Shaping a nanobody against a PqqD family chaperone

The target was a PqqD family peptide modification chaperone from Nocardiopsis, or possibly one domain of it. Its site combined exposed strands with neighboring loops and helices. The structures and binding effects described here all came from computation, not measurement.

Target sequence: MTVRWSVAPGVHFTGTDDGAVLLDLASGRFLALNPTAAVVWRGLTSGSTIEEVAGELAATWGVDKERSLDDVLRLTTDLRERGVLVDAETDG

Starting nanobody sequence: DVQLVESGGGLVNPGGSLRLSCAASGRTISDYGVGWFRQAPGKEREFVVAISRDGRTRDAVSLEGRFTISRDNAKNTVYLQINSLRPEDTAVYYCASREERTNPDGYIVEGFLYWGQGTLVTVSS

Predicted starting complex, target first:
């Protein structure tokens, strides 16, 4: 069973020159994402697995994949706790 | 507390330029991050450009550098310069100030937005 994530209702992503921003209209919040967080967001919301996103981070910034995986897991949890990333329905 | 009033919108020809103003009252605008957003007919409000308290800017890459934010502390006003206008730039433009929150992890900075009323920009086709 593969866990996938989707964008919470009312959240809009804009890529910026130093990462991205999320505009959460329902709560009136603005989240500025640095380049690492922006890559994580794009990957998870476009259907990439945690492992695929970690690989992209490792390749882009020259860090080992185990550390990248830890960062992706932590960022995923943080984005879920902020309510901007939600679990997509999983087929069973 | 902070009131933001946008002005300077209007009808412009493609390829033209326009300067929008966001005048603040009640508080000193330089104490806040300020951003410009826009909402085209039938679309959701989207980020355009922002300036932080320290003067660093952040630009939406899809807009190809055509939008420039600046701040005039003496007039307590933030500006948006729009160049090379295109019909798809037609929208209501909003300024918003951001109450910044410190975030020690460095990946994500969260803040709440306080909106102005908006000013309409129409680019003829």
């Amino acid at each position: 069973m593969t866990v996938r994530w989707s964008v919470a209702p009312g959240v809009h992503f804009t890529g910026t020159d130093d990462g991205a921003v999320l505009l959460d209209l329902a709560s009136g919040r603005f989240l500025a994402l640095n380049p690492t967080a922006a890559v994580v967001w794009r990957g998870l919301t476009s259907g990439s697995t945690i492992e695929e996103v970690a690989g992209e981070l490792a390749a882009t910034w020259g860090v080992d994949k185990e550390r990248s995986l830890d960062d992706v897991l932590r960022l995923t949890t943080d984005l879920r706790e902020r309510g901007v990333l939600v679990d997509a329905e999983t087929d069973g | 507390d902070v009131q933001l009033v946008e002005s300077g919108g209007g009808l412009v020809n493609p390829g033209g330029s326009l300067r929008l103003s966001c005048a603040a009252s009640g508080r000193t605008i330089s104490d806040y991050g300020v951003g410009w957003f826009r909402q085209a007919p039938g679309k959701e409000r989207e980020f355009v450009v922002a300036i932080s308290r320290d003067g660093r800017t952040r630009d939406a890459v899809s807009l190809e550098g055509r939008f420039t934010i600046s701040r005039d502390n003496a007039k307590n006003t933030v500006y948006l310069q729009i160049n090379s206008l295109r019909p798809e730039d037609t929208a209501v433009y909003y300024c918003a100030s951001r109450e910044e929150r410190t975030n020690p992890d460095g990946y994500i900075v969260e803040g709440f937005l306080y909106w102005g009323q908006g000013t309409l920009v129409t680019v003829s086709s």

Numbering runs sequentially along each chain rather than following an antibody scheme. The nanobody's CDR3 lay along the target strand ending at L33, with backbone hydrogen bonds to G28, F30, A32 and N34, and reached a helix carrying L75 and L79. Framework residues covered the target's V21, L23 and F30, while CDR2 met its loop at D17 and D18. All mutations below were in the nanobody. Each variant was built on and compared with the baseline, the best design up to that point.

The first variant was E110Q+F112L. E110 formed salt bridges with the target's R29 and R82, and F112 rested against R29. The pair was predicted to destabilize the complex. Q110 still hydrogen-bonded to both arginines but lacked a charge, and L112 only grazed R29. Either weaker electrostatic attraction or the loss of the ring could have been responsible.

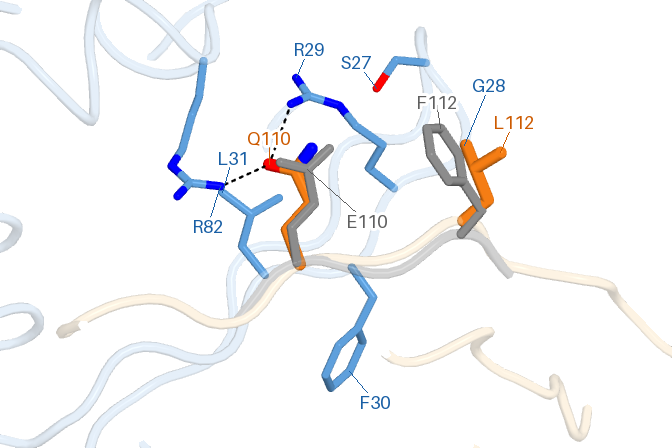
E110Q+F112L near the target's R29 and R82, with old side chains gray, new ones orange and target residues blue. Throughout, dashed lines are the polar contacts of just the one model drawn; only those that persist from model to model count as bonds in the text.

Y107V+E110R changed that glutamate along with Y107, which touched the target's N34, T36 and L75 and hydrogen-bonded to D71. A large destabilization was predicted, and the variant could not be placed reliably on the target. An arginine facing R29 and R82 would probably be repelled, though the shorter valine may also have contributed.

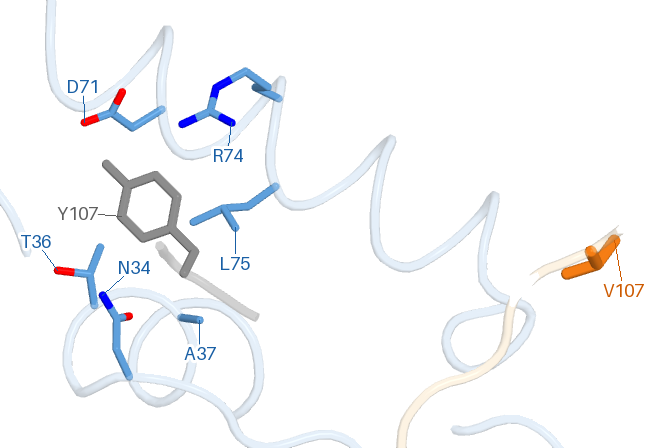
Y107V beside the target's N34, D71 and L75, with the variant laid onto the earlier design's pose.

In I108N+G111M, the original isoleucine sat among the target's L31, L33, L75, L79 and R82, and the glycine shared a backbone hydrogen bond with F30. These mutations were predicted to destabilize the complex severely, leaving no trustworthy binding mode. Asparagine is a poor partner for a cluster of leucines, and methionine may have crowded the paired backbones.

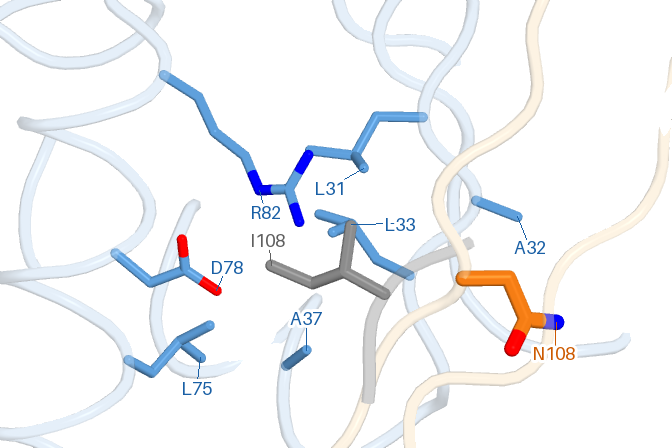
I108N among the target's L31, L33 and L75.

Y107F+I108L removed the tyrosine hydroxyl that reached the target's D71 and rearranged the side chain in the leucine cluster. The prediction was a much less stable complex. F107 kept the backbone bond to N34 but lost the hydrogen bond to D71. L108 no longer reached L31, and the nanobody's E110 stopped lying against R29, although its R58 gained a bond to the L33 backbone. The fit may have depended on isoleucine's branching, but this pair could not establish that.

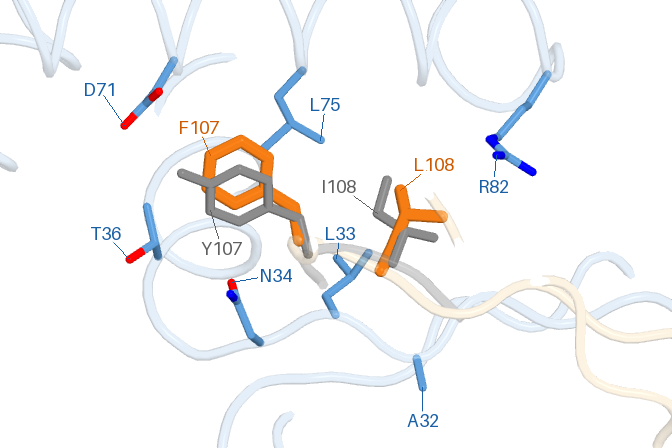
Y107F+I108L near the target's L33, N34, D71 and L75.

R58N+G106Q involved both CDR2 and CDR3. R58 lay against the target's T16 and formed a salt bridge with D18, while the G106 backbone hydrogen-bonded to N34. The variant was predicted to destabilize the complex greatly, and its placement was uncertain. Asparagine lacks arginine's reach and charge, and replacing glycine may have restricted the loop's conformation.

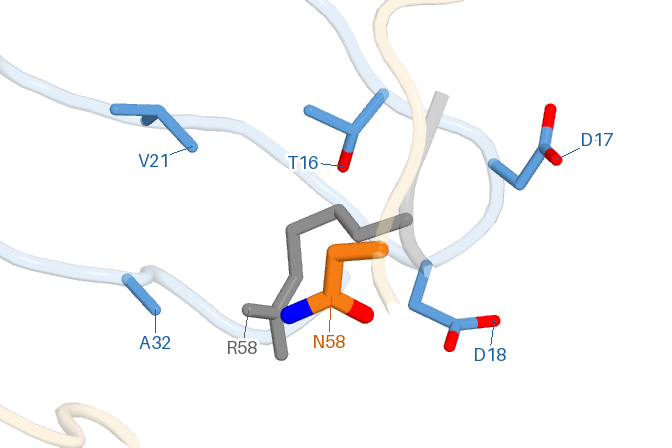
R58N beside the target's T16, D17 and D18.

V109T+F112Y added hydroxyl groups to V109, which paired through its backbone with the target's A32, and F112, which leaned on R29. Together they were predicted to stabilize the complex, and the baseline now carried both. T109 and Y112 made the same contacts as their predecessors, so the contacts did not explain the gain.

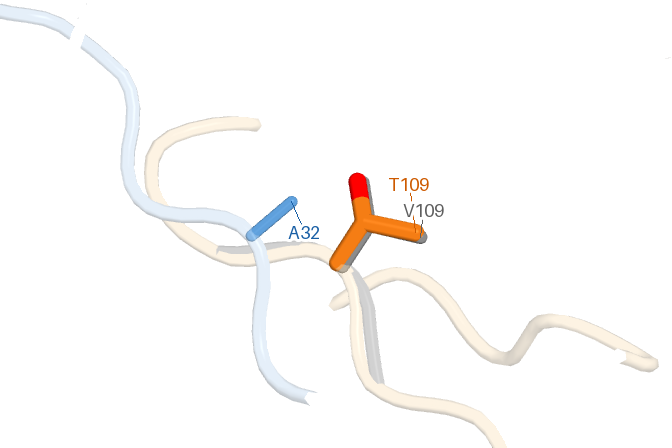
V109T next to the target's A32.

Next came R58V+G111T. In the new baseline, R58 hydrogen-bonded to the target's T16 as well as pairing with D18, and G111 still met the F30 backbone. The complex was predicted to be strongly destabilized. V58 touched D18 without a salt bridge, and the nanobody lost hydrogen bonds from D59 to D17 and from N103 to D78. T111 kept its backbone bond and added another hydrogen bond to F30, which apparently did not offset the looser hold elsewhere.

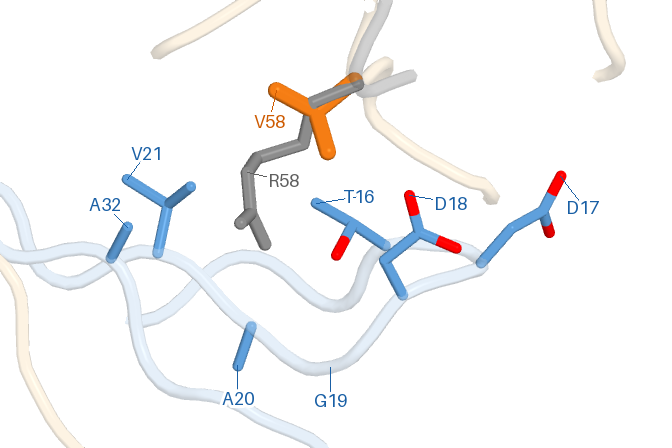
R58V near the target's T16, D17 and D18.

R58W+L113I replaced the arginine at the target's T16 and D18, together with a leucine that bonded to the G28 backbone and covered F30. Here the computation pointed to a large destabilization. I113 preserved those contacts and also touched R29, but W58 reached only T16, and the nanobody's R45 left the target's L25. A bulky neutral ring may have suited the acidic loop poorly, though the two effects were not separated.

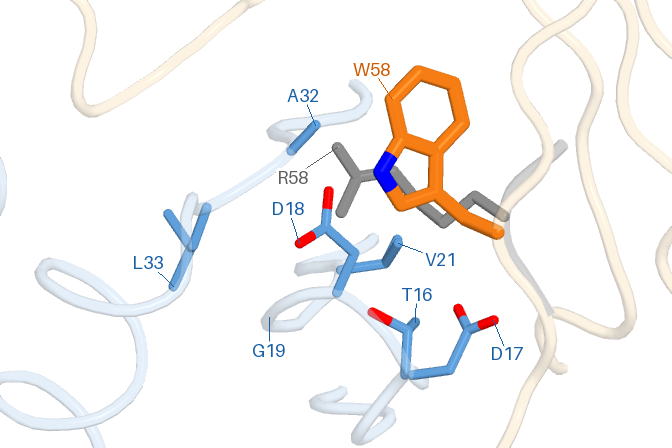
R58W near the target's T16, D18 and V21.

Y107P+L113F altered both ends of the paired CDR3 segment, where Y107 bonded to the target's N34 backbone and L113 to that of G28. It was predicted to destabilize the complex sharply, with no dependable docked structure. Proline has no amide hydrogen and restricts backbone angles, so it could have disrupted the pairing. Phenylalanine may also have been too large beside F30.

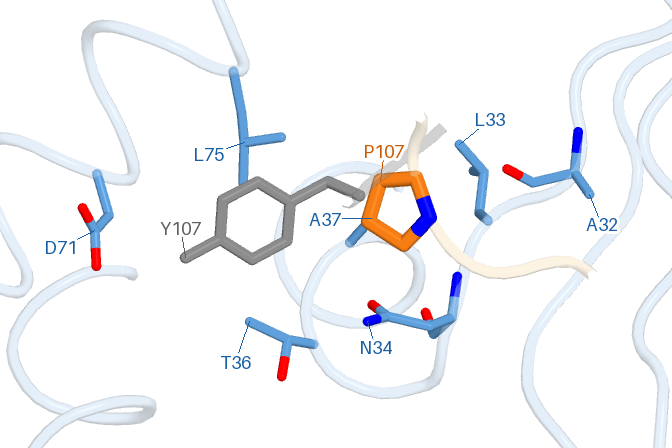
Y107P beside the target's L33, N34 and L75.

R58H+G111K again changed the partners of the target's D18 and F30. Predicted stability fell a long way, and no convincing arrangement of the two proteins emerged. Histidine is shorter than arginine and mostly neutral, while lysine would have added bulk and positive charge near the target's R29.

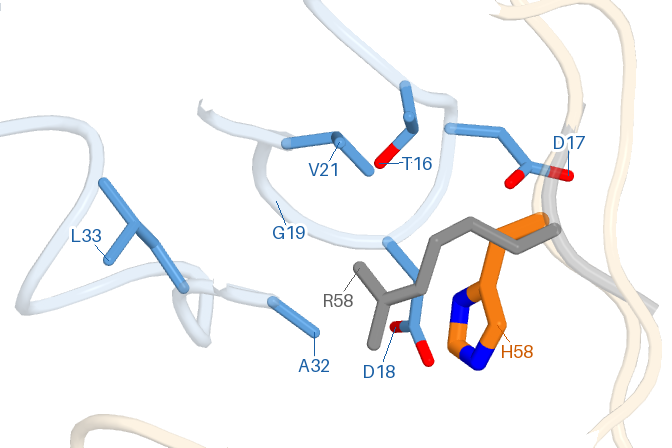
R58H near the target's T16, D17 and D18.

I108S+G111A put small side chains in place of the isoleucine among the target's L31, L75 and L79 and the glycine opposite F30. This combination was predicted to destabilize the complex heavily, and its binding mode was unresolved. Serine would leave the hydrophobic patch largely uncovered. Even a methyl group may have been too much at 111, but the serine alone might account for the result.

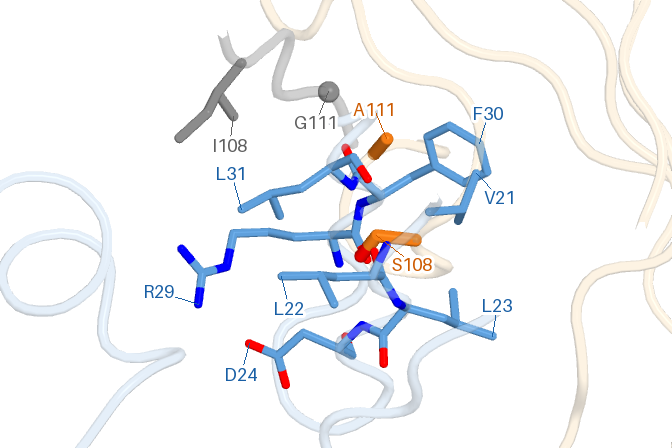
I108S+G111A with the target's L23, F30 and L31, the variant laid onto the earlier design's pose.

Y107H+Y112V exchanged the tyrosines lying against the target's N34, T36 and L75 and against R29. It was predicted to leave the stability of the complex essentially unchanged, and the baseline stayed. H107 retained those contacts and added a hydrogen bond to N34, while V112 only brushed G28 and R29. Either both positions were tolerant or a gain canceled a loss.

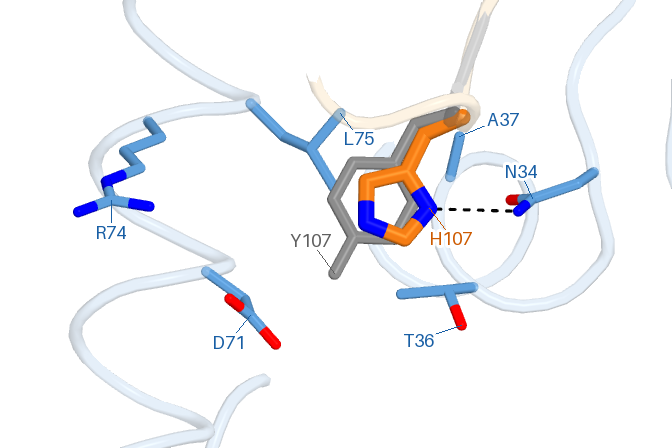
Y107H beside the target's N34, T36 and L75.

Y107E+Y112F changed the same tyrosines, one by the target's N34 and L75 and the other on R29. The variant was predicted to stabilize the complex and became the baseline, carrying E107 and T109 with the original F112 restored. E107 kept the N34 backbone bond and the L75 contact and formed a salt bridge with R74, while F112 stayed on R29. The nanobody's D105 also settled against R74, and its R58 against A32. The new charge pair was a plausible cause, although it was not tested alone.

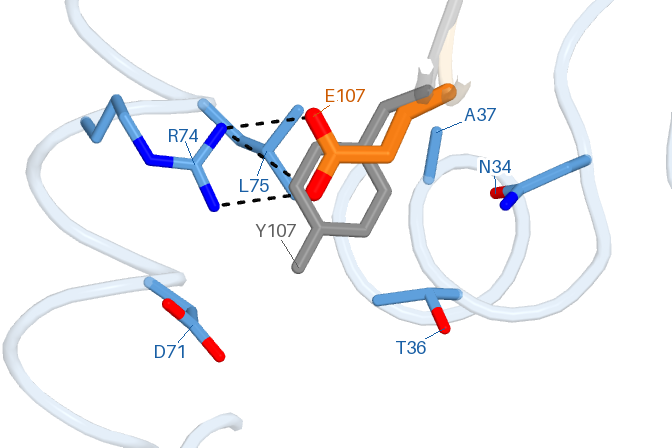
Y107E near the target's N34, R74 and L75.

R58P+E107L replaced the arginine, now lying on the target's T16 and A32, and the glutamate paired with R74. A major destabilization of the complex was predicted, without a credible binding geometry. Leucine could not sustain the salt bridge, and proline may have distorted the backbone next to the nanobody's D59, which held the target's D17.

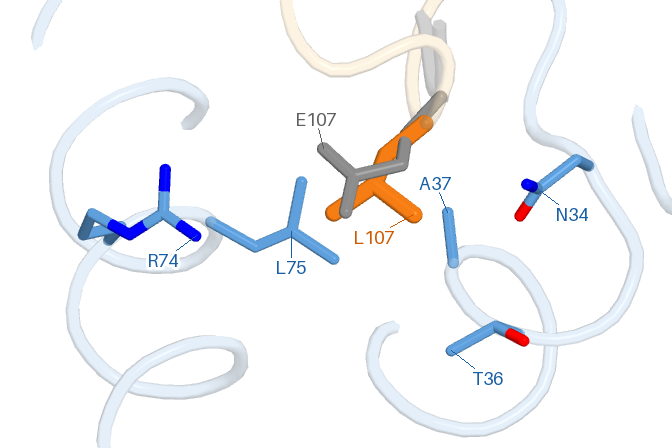
E107L near the target's N34, R74 and L75.

In G106Q+I108M, the glycine had only slight contact with the target's N34, whereas the isoleucine nestled among L33, L75, L79 and R82. The complex came out far less stable in the prediction. Q106 remained just as peripheral, and M108 shifted toward L31 and D78, away from L75 and R82. Flexible methionine may have filled the patch less well than isoleucine, though a conformational cost at 106 was also possible.

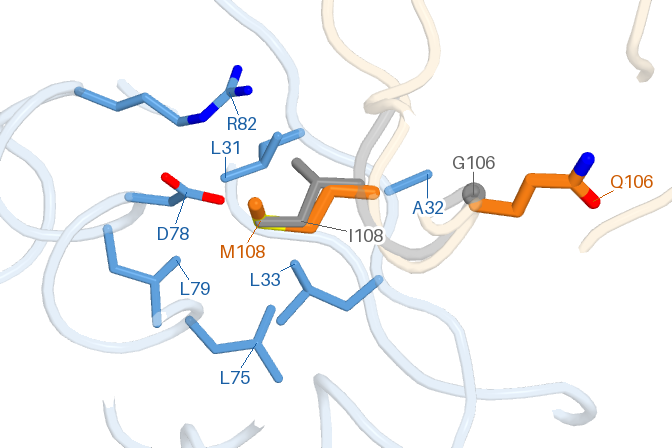
I108M+G106Q with the target's L31, L33, L75 and L79.

T109V+F112Y altered the threonine bonded to the target's A32 backbone and the phenylalanine on R29. It was predicted to destabilize the complex substantially. Neither new residue held a consistent contact with the target, and the nanobody's R58 and D105 no longer rested on A32 and R74. Since Y112 had been part of an earlier improvement, the loss of threonine was the likelier cause. Yet V109 had paired with A32 in the starting design, so its effect may have depended on its neighbors.

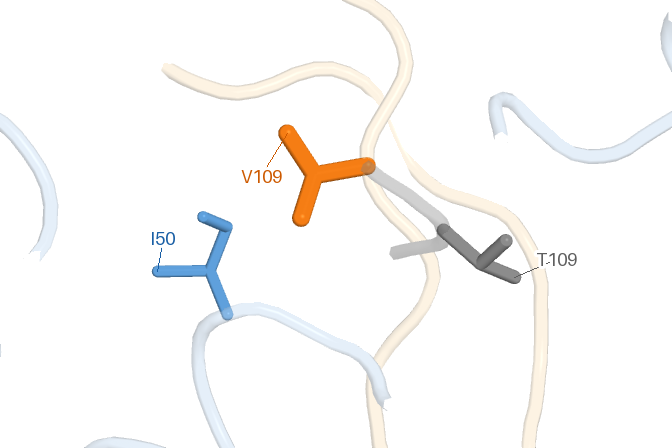
T109V with the target's I50, the old binder laid onto the new pose.

T109A+L113M changed that same partner of the target's A32, along with the leucine bonded to G28 and touching R29 and F30. The pair was predicted to destabilize the complex by a wide margin. Both backbone bonds survived, but M113 lost contact with R29, and the nanobody's I108 drew away from L75 and its D105 from close contact with R74. Threonine may have helped hold the loop in shape, though methionine could also have shifted it.

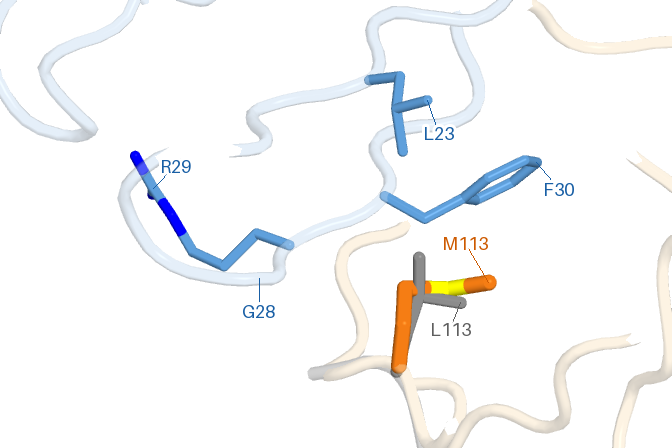
L113M near the target's G28, R29 and F30.

The best design overall differed from the start by Y107E+V109T. It had a confidently modelled interface and was predicted to form a much more stable complex.

Final nanobody sequence: DVQLVESGGGLVNPGGSLRLSCAASGRTISDYGVGWFRQAPGKEREFVVAISRDGRTRDAVSLEGRFTISRDNAKNTVYLQINSLRPEDTAVYYCASREERTNPDGEITEGFLYWGQGTLVTVSS

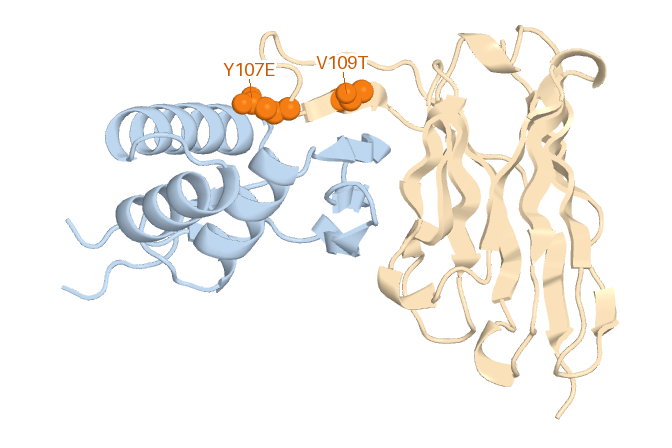
The whole final complex, with the target pale blue, the binder pale orange and side chains that differ from the start shown as orange spheres.

The predictions favored a binder whose residues 107, 109, 111 and 113 paired through their backbones with the target's N34, A32, F30 and G28. Along that segment they favored isoleucine at 108 for the leucine patch, threonine at 109, glycine at 111 and leucine at 113. Acidic side chains suited the surrounding arginines, with the binder's D105 and E107 facing R74 and its E110 facing R29 and R82. Position 112 appeared more forgiving. Outside CDR3, the binder's R58 lay against T16, and D59 and V61 held the target's backbone at D17 and G15. The aromatic framework residues F37, F47 and W115 covered the target's V21, L23 and F30, though they were never varied.

The predictions argued against losing the negative charge at 110, putting proline in the paired segment, or replacing R58, G106, I108, G111 or L113, even conservatively. Because every variant carried paired mutations, these preferences remained inferences about individual positions.